# A nanobody against a bacterial carboxypeptidase regulatory-like domain

The starting design is a 113-residue nanobody modelled against a bacterial carboxypeptidase regulatory-like domain-containing protein. Nothing here is measured: every structure and outcome is a computed prediction.

Target sequence: MIRALTRTTALAATLAAPLALAPVGAAWAHTPLFSCYDNGDGTVLCEAGFSDGSSASGVAVRVLGADGGVVQESTMDANSEFTFDKPDGDYSVMFDAGEGHQITVPAADIY

Starting binder: DVQLVESGGGLVQPGGSLRLSCAASESRFPFKLIAWYRQGPGEQRELVAVIFGTTQTHYADSVKGRFTISRDNAKNMVYLLMSNLRPEDTAVYYCNRDIDKPWGQGTQVTVSS

Modelled complex:
Amino acid sequence: MIRALTRTTALAATLAAPLALAPVGAAWAHTPLFSCYDNGDGTVLCEAGFSDGSSASGVAVRVLGADGGVVQESTMDANSEFTFDKPDGDYSVMFDAGEGHQITVPAADIY
Amino acid sequence: DVQLVESGGGLVQPGGSLRLSCAASESRFPFKLIAWYRQGPGEQRELVAVIFGTTQTHYADSVKGRFTISRDNAKNMVYLLMSNLRPEDTAVYYCNRDIDKPWGQGTQVTVSS
């Protein structure tokens, strides 16, 4: 019949040796920088970079139509530039460096 | 294709000021992103300040509050105003579009009593 010995379970809290995440780059944010302007010939030029001076070459860029649908998808070129034909109607341009590093520029800001 | 040329360096006492200039050769437009870097003897080049457009700026912690990056689009010029200079600011200063583009000769800043 139950007269249970109270067994004290010592939970050994092994502090996992933290591999100290080496935050050596914490001094500079890797913040996306992106803007576009109208060339006046029916094309738009966009330019990009990062606040740490790194290149935006190969970063995804999308032209979005008035309904938010993708009209064109491309990447920034070796000079961190992207040129496209201005679509009919309203549009926007999205620079997408992934994981919360996105900038969308509305047509009203492209002149 | 476009060459950037640094100028305005010199010898200055601690606490003094200098303004560096970054000039572009003939170009179809001003570059949106220009950055200043510096390199002391035997050291790696380090980023100092970034300007994107006319108003979006970023600074290294070591110079924040002392240095101001600015640009004049009409002249296609970028400036670095350095105030309250310290001996640790002694370096060759370079401007560039990004780290993957060719470097100019730079301009020497020496802070010494």

Numbering is sequential along each chain and follows no antibody scheme. The binder's CDR2 loop sets Phe52 against target Leu33, Phe34, Ser35 and Ala48, with Gln56 and His58 also reaching target Leu33. In CDR1, Lys32 rests on target Glu47 and Leu33 on target Gly49. Framework residues Leu47 and Ala60 meet target Trp28, and Asp98 in CDR3 meets target Ser55.

Each candidate is compared with the working design, the best so far.

## Valine 50 to glutamine

Binder Val50 in CDR2 grazes target Trp28, Leu33 and Ser51. What does glutamine do here?

Result: Computed binding goes down, and no reliable pose emerges. A longer, polar side chain may suit these mostly hydrophobic neighbours poorly. Valine stays.

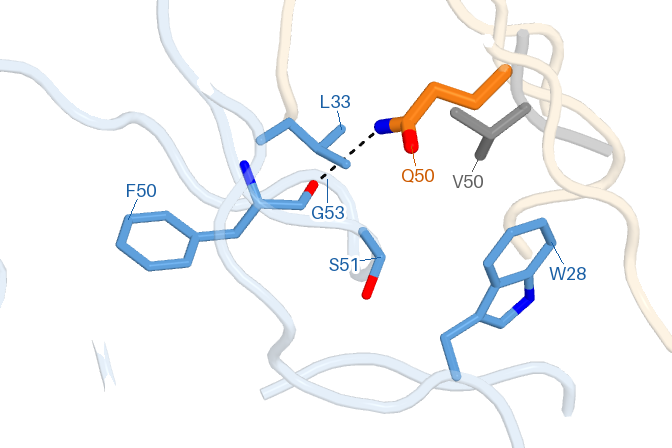
Valine 50 to glutamine near target Trp28, Leu33 and Ser51, with the old side chain gray, the new one orange and target residues blue. Dashes in these pictures mark polar contacts in a single prediction; the text follows the consensus of the predictions, so the two can differ.

## Phenylalanine 52 to leucine

Binder Phe52 lies against target Leu33, Phe34, Ser35 and Ala48. How does leucine, also hydrophobic, compare?

Result: The change is predicted to be very damaging, and the binder's placement becomes uncertain. Hydrophobicity alone appears insufficient on this strand surface. The working design keeps phenylalanine.

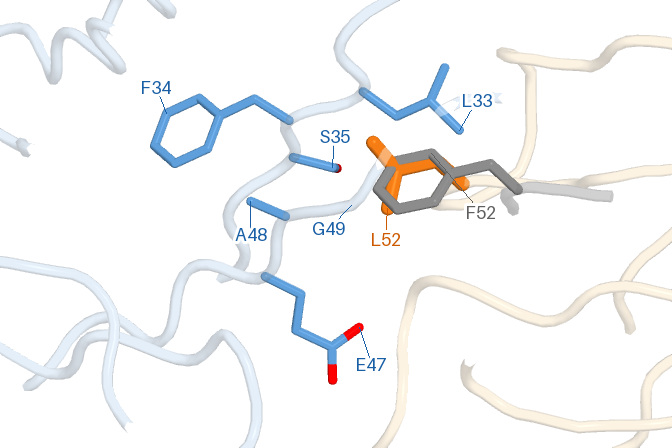
Phenylalanine 52 to leucine beside target Leu33, Phe34, Ser35 and Ala48.

## Phenylalanine 52 to isoleucine

What if isoleucine, which branches nearer the backbone, replaces the same ring on target Leu33, Phe34, Ser35 and Ala48?

Result: Computed binding falls sharply, with no dependable pose. Like leucine, isoleucine probably cannot reproduce the ring's broad, flat fit, and it is set aside.

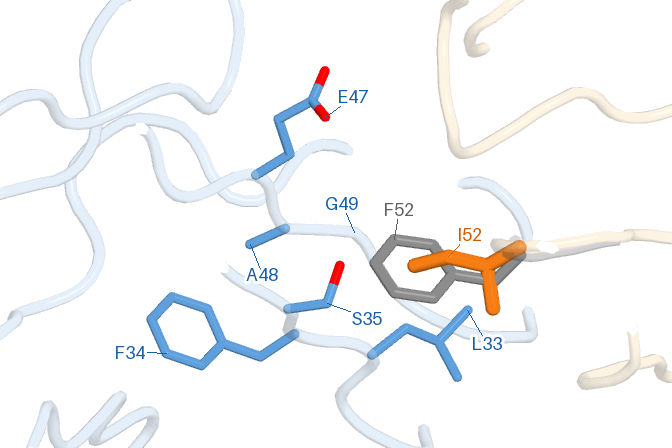
Phenylalanine 52 to isoleucine near target Leu33, Phe34 and Ala48, with the candidate overlaid on the earlier pose.

## Leucine 33 to isoleucine

Binder Leu33 in CDR1 rests on target Gly49. What follows from swapping it for its isomer?

Result: The predicted effect is strongly negative, and the complex has no clear arrangement. Glycine leaves the target's backbone exposed, so close packing there may depend on leucine's exact shape. Leucine remains.

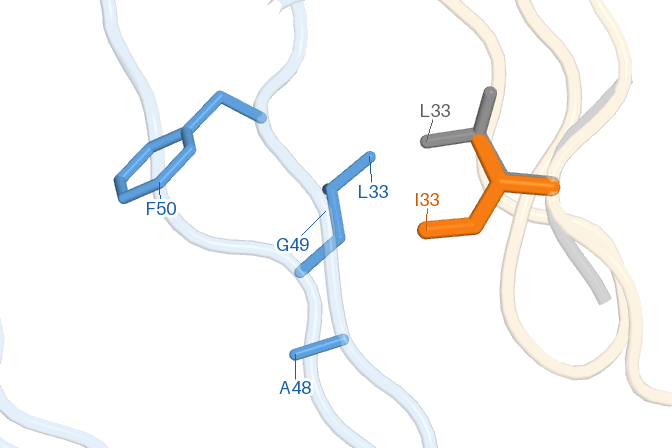
Leucine 33 to isoleucine near target Ala48, Gly49 and Phe50, with the candidate overlaid on the earlier pose.

## Phenylalanine 52 to serine

How does small, polar serine fare in place of the binder ring that covers target Leu33, Phe34, Ser35 and Ala48?

Result: Computed binding goes down steeply, leaving no trustworthy pose. Serine presumably leaves most of that surface uncovered. The change is dropped.

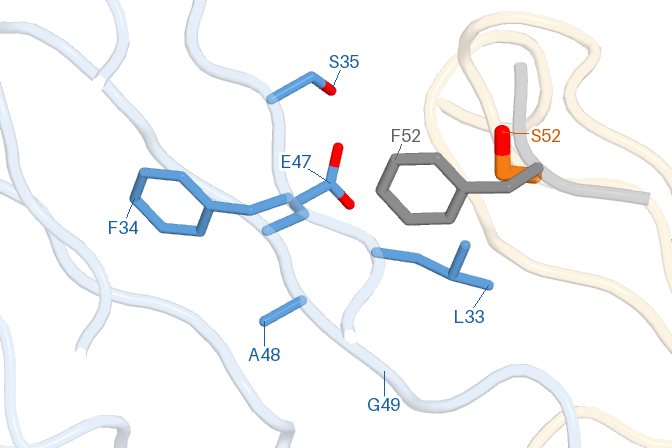
Phenylalanine 52 to serine near target Leu33, Phe34 and Ser35, with the candidate overlaid on the earlier pose.

## Leucine 33 to proline

What happens when proline replaces the binder leucine lying on target Gly49?

Result: Proline is predicted to be highly damaging, and the binder finds no settled position. It lacks leucine's reach and restricts the backbone, either of which could spoil a close fit. The working design is unchanged.

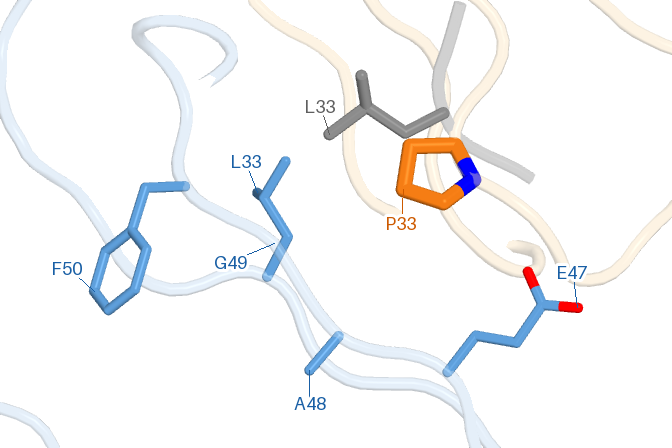
Leucine 33 to proline beside target Ala48, Gly49 and Phe50.

## Phenylalanine 52 to tryptophan

Tryptophan offers a larger ring system. How does it compare with binder Phe52 on target Leu33, Phe34, Ser35 and Ala48?

Result: It is predicted to be tolerated, with binding about level. The pose shifts, and Trp52 packs only on target Leu33. Binder Phe31 now reaches target Tyr37, Lys32 forms a salt bridge with target Glu81, and binder Leu33 moves from target Gly49 to target Leu33. Binder Leu47 leaves target Trp28, and Gln56 leaves target Leu33. The gains seem to offset the losses in a different fit. With no net improvement, phenylalanine stays.

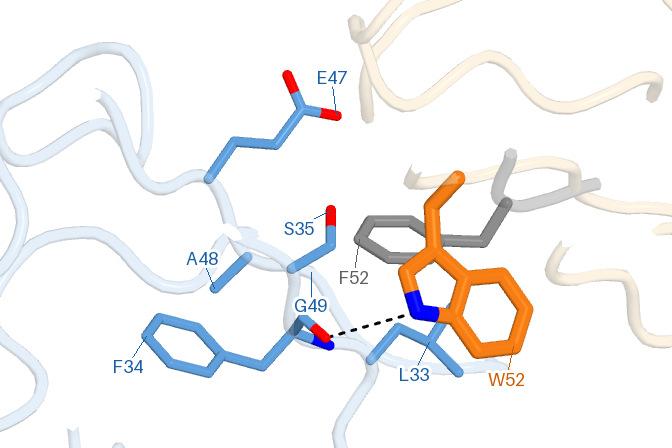
Phenylalanine 52 to tryptophan near target Leu33, Phe34, Ser35 and Ala48.

## Tyrosine 59 to lysine

Binder Tyr59 in CDR2 only brushes target Trp28. What does a flexible, positive side chain do there?

Result: Computed binding is essentially unchanged. Lysine also just brushes Trp28, while binder His58 loses its packing on target Leu33. Position 59 probably contributes little directly. Tyrosine is retained.

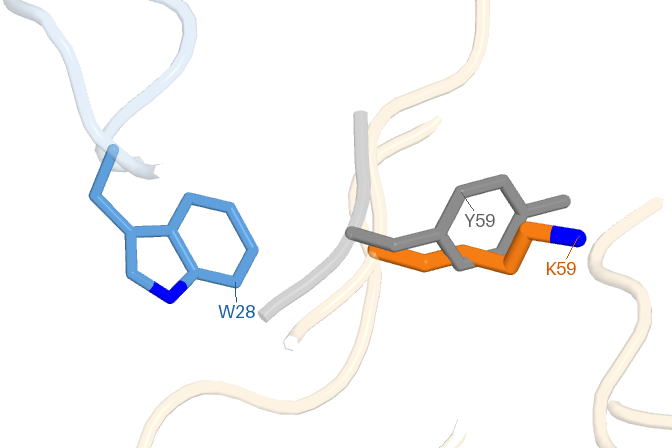
Tyrosine 59 to lysine beside target Trp28.

## Arginine 97 to asparagine

Binder Arg97 in CDR3 makes glancing contact with target Asn79. How does shorter, uncharged asparagine compare?

Result: The predicted effect is negative. Asn97 skims target Gly53, Ser54 and Ser55. Binder Leu33 gains packing on target Phe50 and Gly53, and binder Tyr37 hydrogen-bonds to the backbone of target Asp52, while Gln56 leaves target Leu33. These contacts do not explain the decline, though losing a positive charge near an acidic surface may matter. Arginine stays.

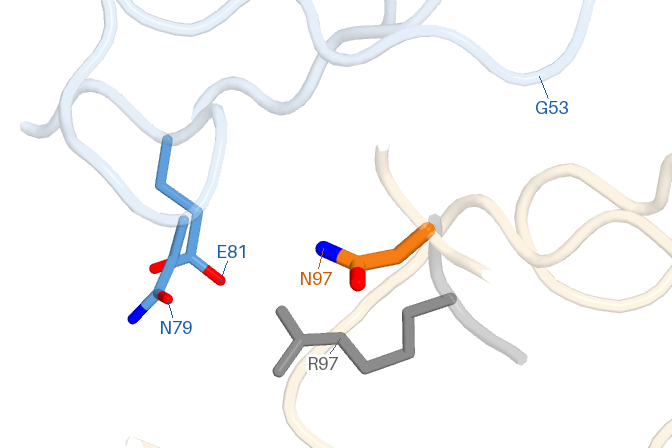
Arginine 97 to asparagine near target Gly53, Asn79 and Glu81.

## Histidine 58 to arginine

Binder His58 in CDR2 sits against target Leu33 and Ser51. What does arginine make of this spot?

Result: Computed binding goes down. Arg58 lies on target Trp28 instead, and binder Gln56 also loses target Leu33. The compact histidine ring may fit here better than a long, charged chain, and it is kept.

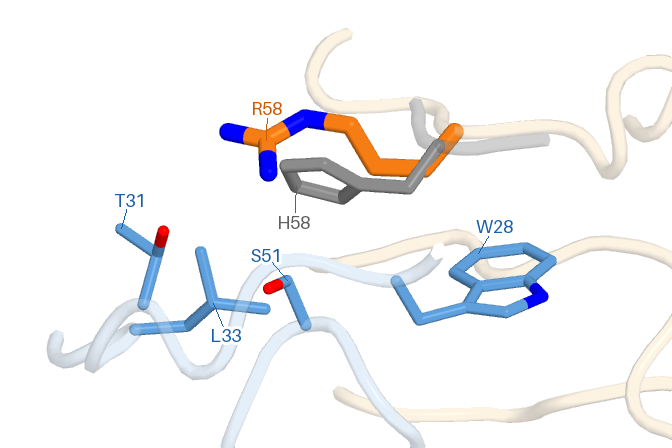
Histidine 58 to arginine near target Trp28, Leu33 and Ser51.

## Valine 50 to phenylalanine

Binder Val50 is only lightly in touch with target Trp28, Leu33 and Ser51. What happens with a large hydrophobic ring in its place?

Result: The predicted effect is strongly negative, and no reliable pose is found. Glutamine and phenylalanine differ in polarity but are both larger than valine, suggesting that room is limited. Valine remains.

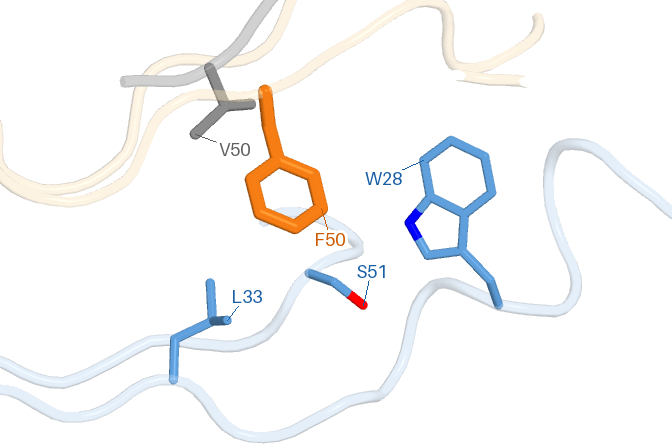
Valine 50 to phenylalanine among target Trp28, Leu33 and Ser51.

## Phenylalanine 31 to tyrosine

Binder Phe31 in CDR1 has no consistent contact with the target. What does adding a hydroxyl do?

Result: The change is predicted to be advantageous. Tyr31 packs on target Tyr37. Neighbouring Lys32 gains a salt bridge with target Glu81 and a hydrogen bond to the backbone of target Asn79, and it pairs with target Glu47 by charge without packing on it. Binder Gln56 leaves target Leu33. Tyrosine's polar tip may suit this edge of the site, letting the ring settle and position the lysine. This candidate becomes the working design.

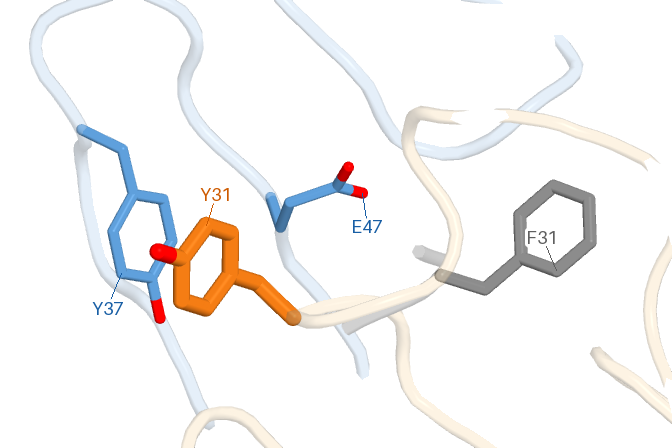
Phenylalanine 31 to tyrosine near target Tyr37 and Glu47, with the old binder overlaid on the new pose.

## Aspartate 98 to asparagine

Binder Asp98 in CDR3 rests on target Ser55. What follows when asparagine keeps the shape but removes the charge?

Result: Computed binding drops heavily. Asn98 still meets Ser55, binder Arg97 gains a salt bridge with target Glu81, and Lys101 packs on target Asn79. However, Tyr31 leaves target Tyr37, and Lys32 loses its bonds to target Glu47 and Asn79. The aspartate's charge may help hold the binder's loops in place. It stays.

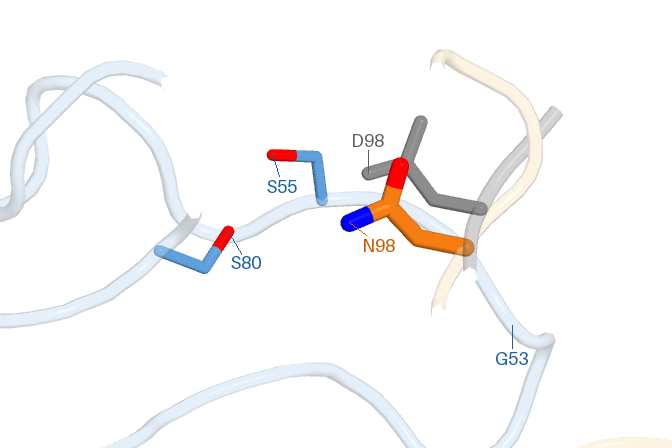
Aspartate 98 to asparagine near target Gly53, Ser55 and Ser80.

## Tyrosine 31 to methionine

Binder Tyr31 lies against target Tyr37. How does flexible, hydrophobic methionine compare?

Result: Methionine is predicted to be very damaging. It makes no lasting target contact, and binder Lys32 again loses its bonds to target Glu47 and Asn79. This supports the inference that tyrosine steadies its neighbour, and Tyr31 is kept.

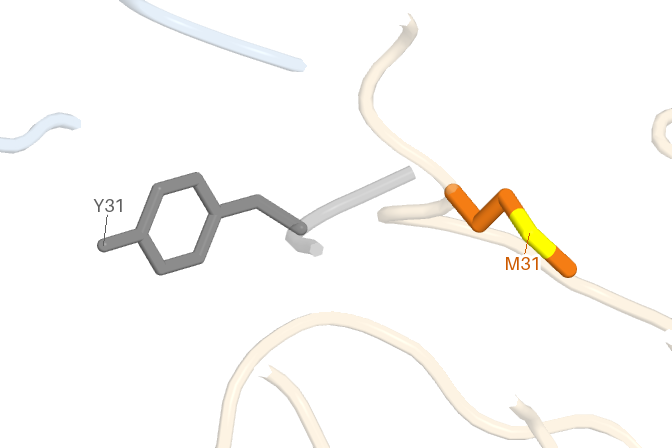
Tyrosine 31 to methionine, with the old binder overlaid on the new pose and no target residue close enough to draw.

## Phenylalanine 52 to tyrosine

In the working design, binder Phe52 covers target Leu33, Phe34, Ser35, Glu47 and Ala48. What does a hydroxyl do on this ring?

Result: Computed binding goes far down. Tyr52 retains only target Leu33. Binder Lys32 loses its bonds to target Glu47 and Asn79, and binder Leu33 leaves target Gly49, its backbone now hydrogen-bonding to Glu47. Binder Tyr37 reaches target Gly53, and Val50 packs on target Leu33. The hydroxyl probably does not fit where phenylalanine's tip sits, and unlike with tryptophan, the new contacts seem not to compensate. Phenylalanine remains.

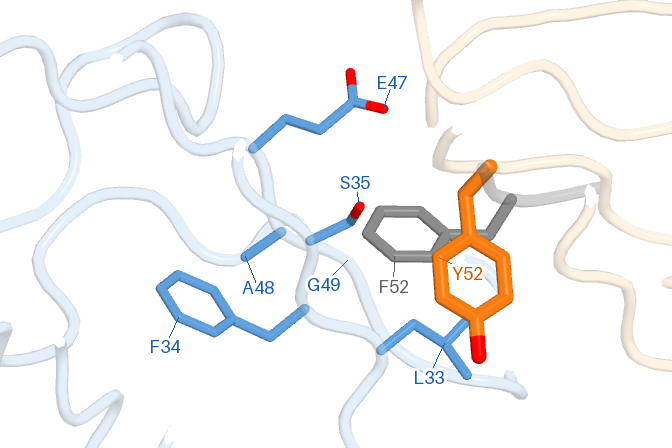
Phenylalanine 52 to tyrosine near target Leu33, Phe34, Ser35, Glu47 and Ala48.

## Isoleucine 99 to lysine

Binder Ile99 in CDR3 grazes target Gly53. What does lysine do in its place?

Result: The predicted effect is positive. Lys99 only skims target Gly53 and Ser54, so direct contacts do not explain the gain. A charged side chain may suit this polar loop, or the target's overall negative charge, better than isoleucine. The change is carried forward.

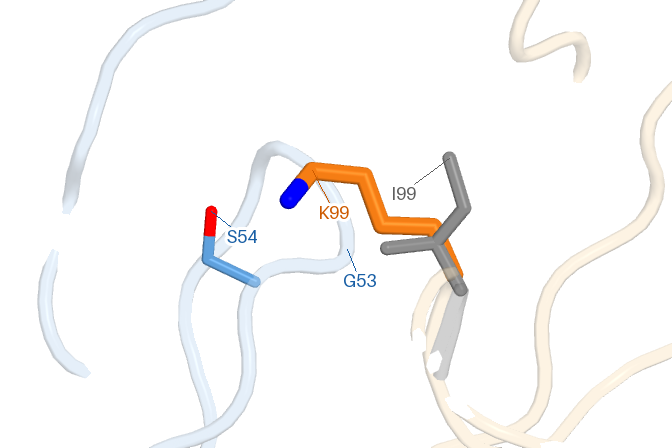
Isoleucine 99 to lysine beside target Gly53 and Ser54.

## What the predictions favor

The best design combines phenylalanine 31 to tyrosine with isoleucine 99 to lysine. Its computed binding is far better than the start's, and its modelled interface is moderately confident.

Final binder: DVQLVESGGGLVQPGGSLRLSCAASESRFPYKLIAWYRQGPGEQRELVAVIFGTTQTHYADSVKGRFTISRDNAKNMVYLLMSNLRPEDTAVYYCNRDKDKPWGQGTQVTVSS

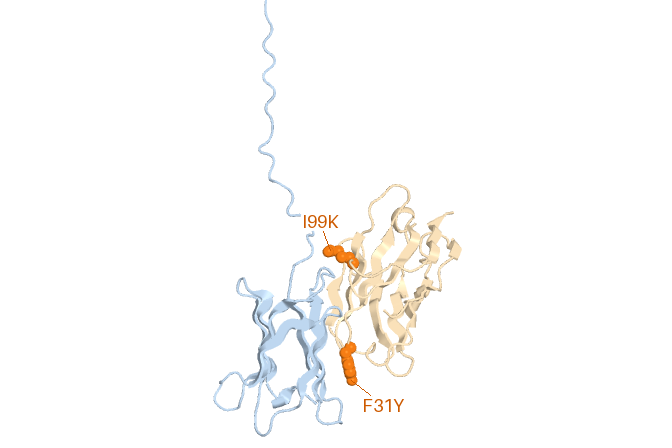
The final complex, with the target pale blue, the binder pale orange and the side chains changed from the start as orange spheres.

On the target's strands, the predictions favor close shape matching: binder Phe52 across target Leu33, Phe34, Ser35, Glu47 and Ala48, and binder Leu33 on target Gly49. Beside them, binder Tyr31 packs on target Tyr37, while positive Lys32 pairs with target Glu47 and Glu81 and bonds to the backbone of Asn79.

Target Trp28 is met by binder Leu47, Val50, His58 and Ala60, with a small hydrophobic side chain favored at 50 and a compact ring at 58. In CDR3, the predictions favor Asp98 against target Ser55 and positive side chains at 97 and 99, while Lys101 bonds to the backbone of target Ala78.

The changes to avoid are larger residues at binder position 50, isoleucine or proline at 33, methionine at 31, arginine at 58 and loss of charge at 97 or 98. At 52, the predictions disfavor leucine, isoleucine, serine and tyrosine; of the replacements tried, only tryptophan is tolerated, and in a shifted pose.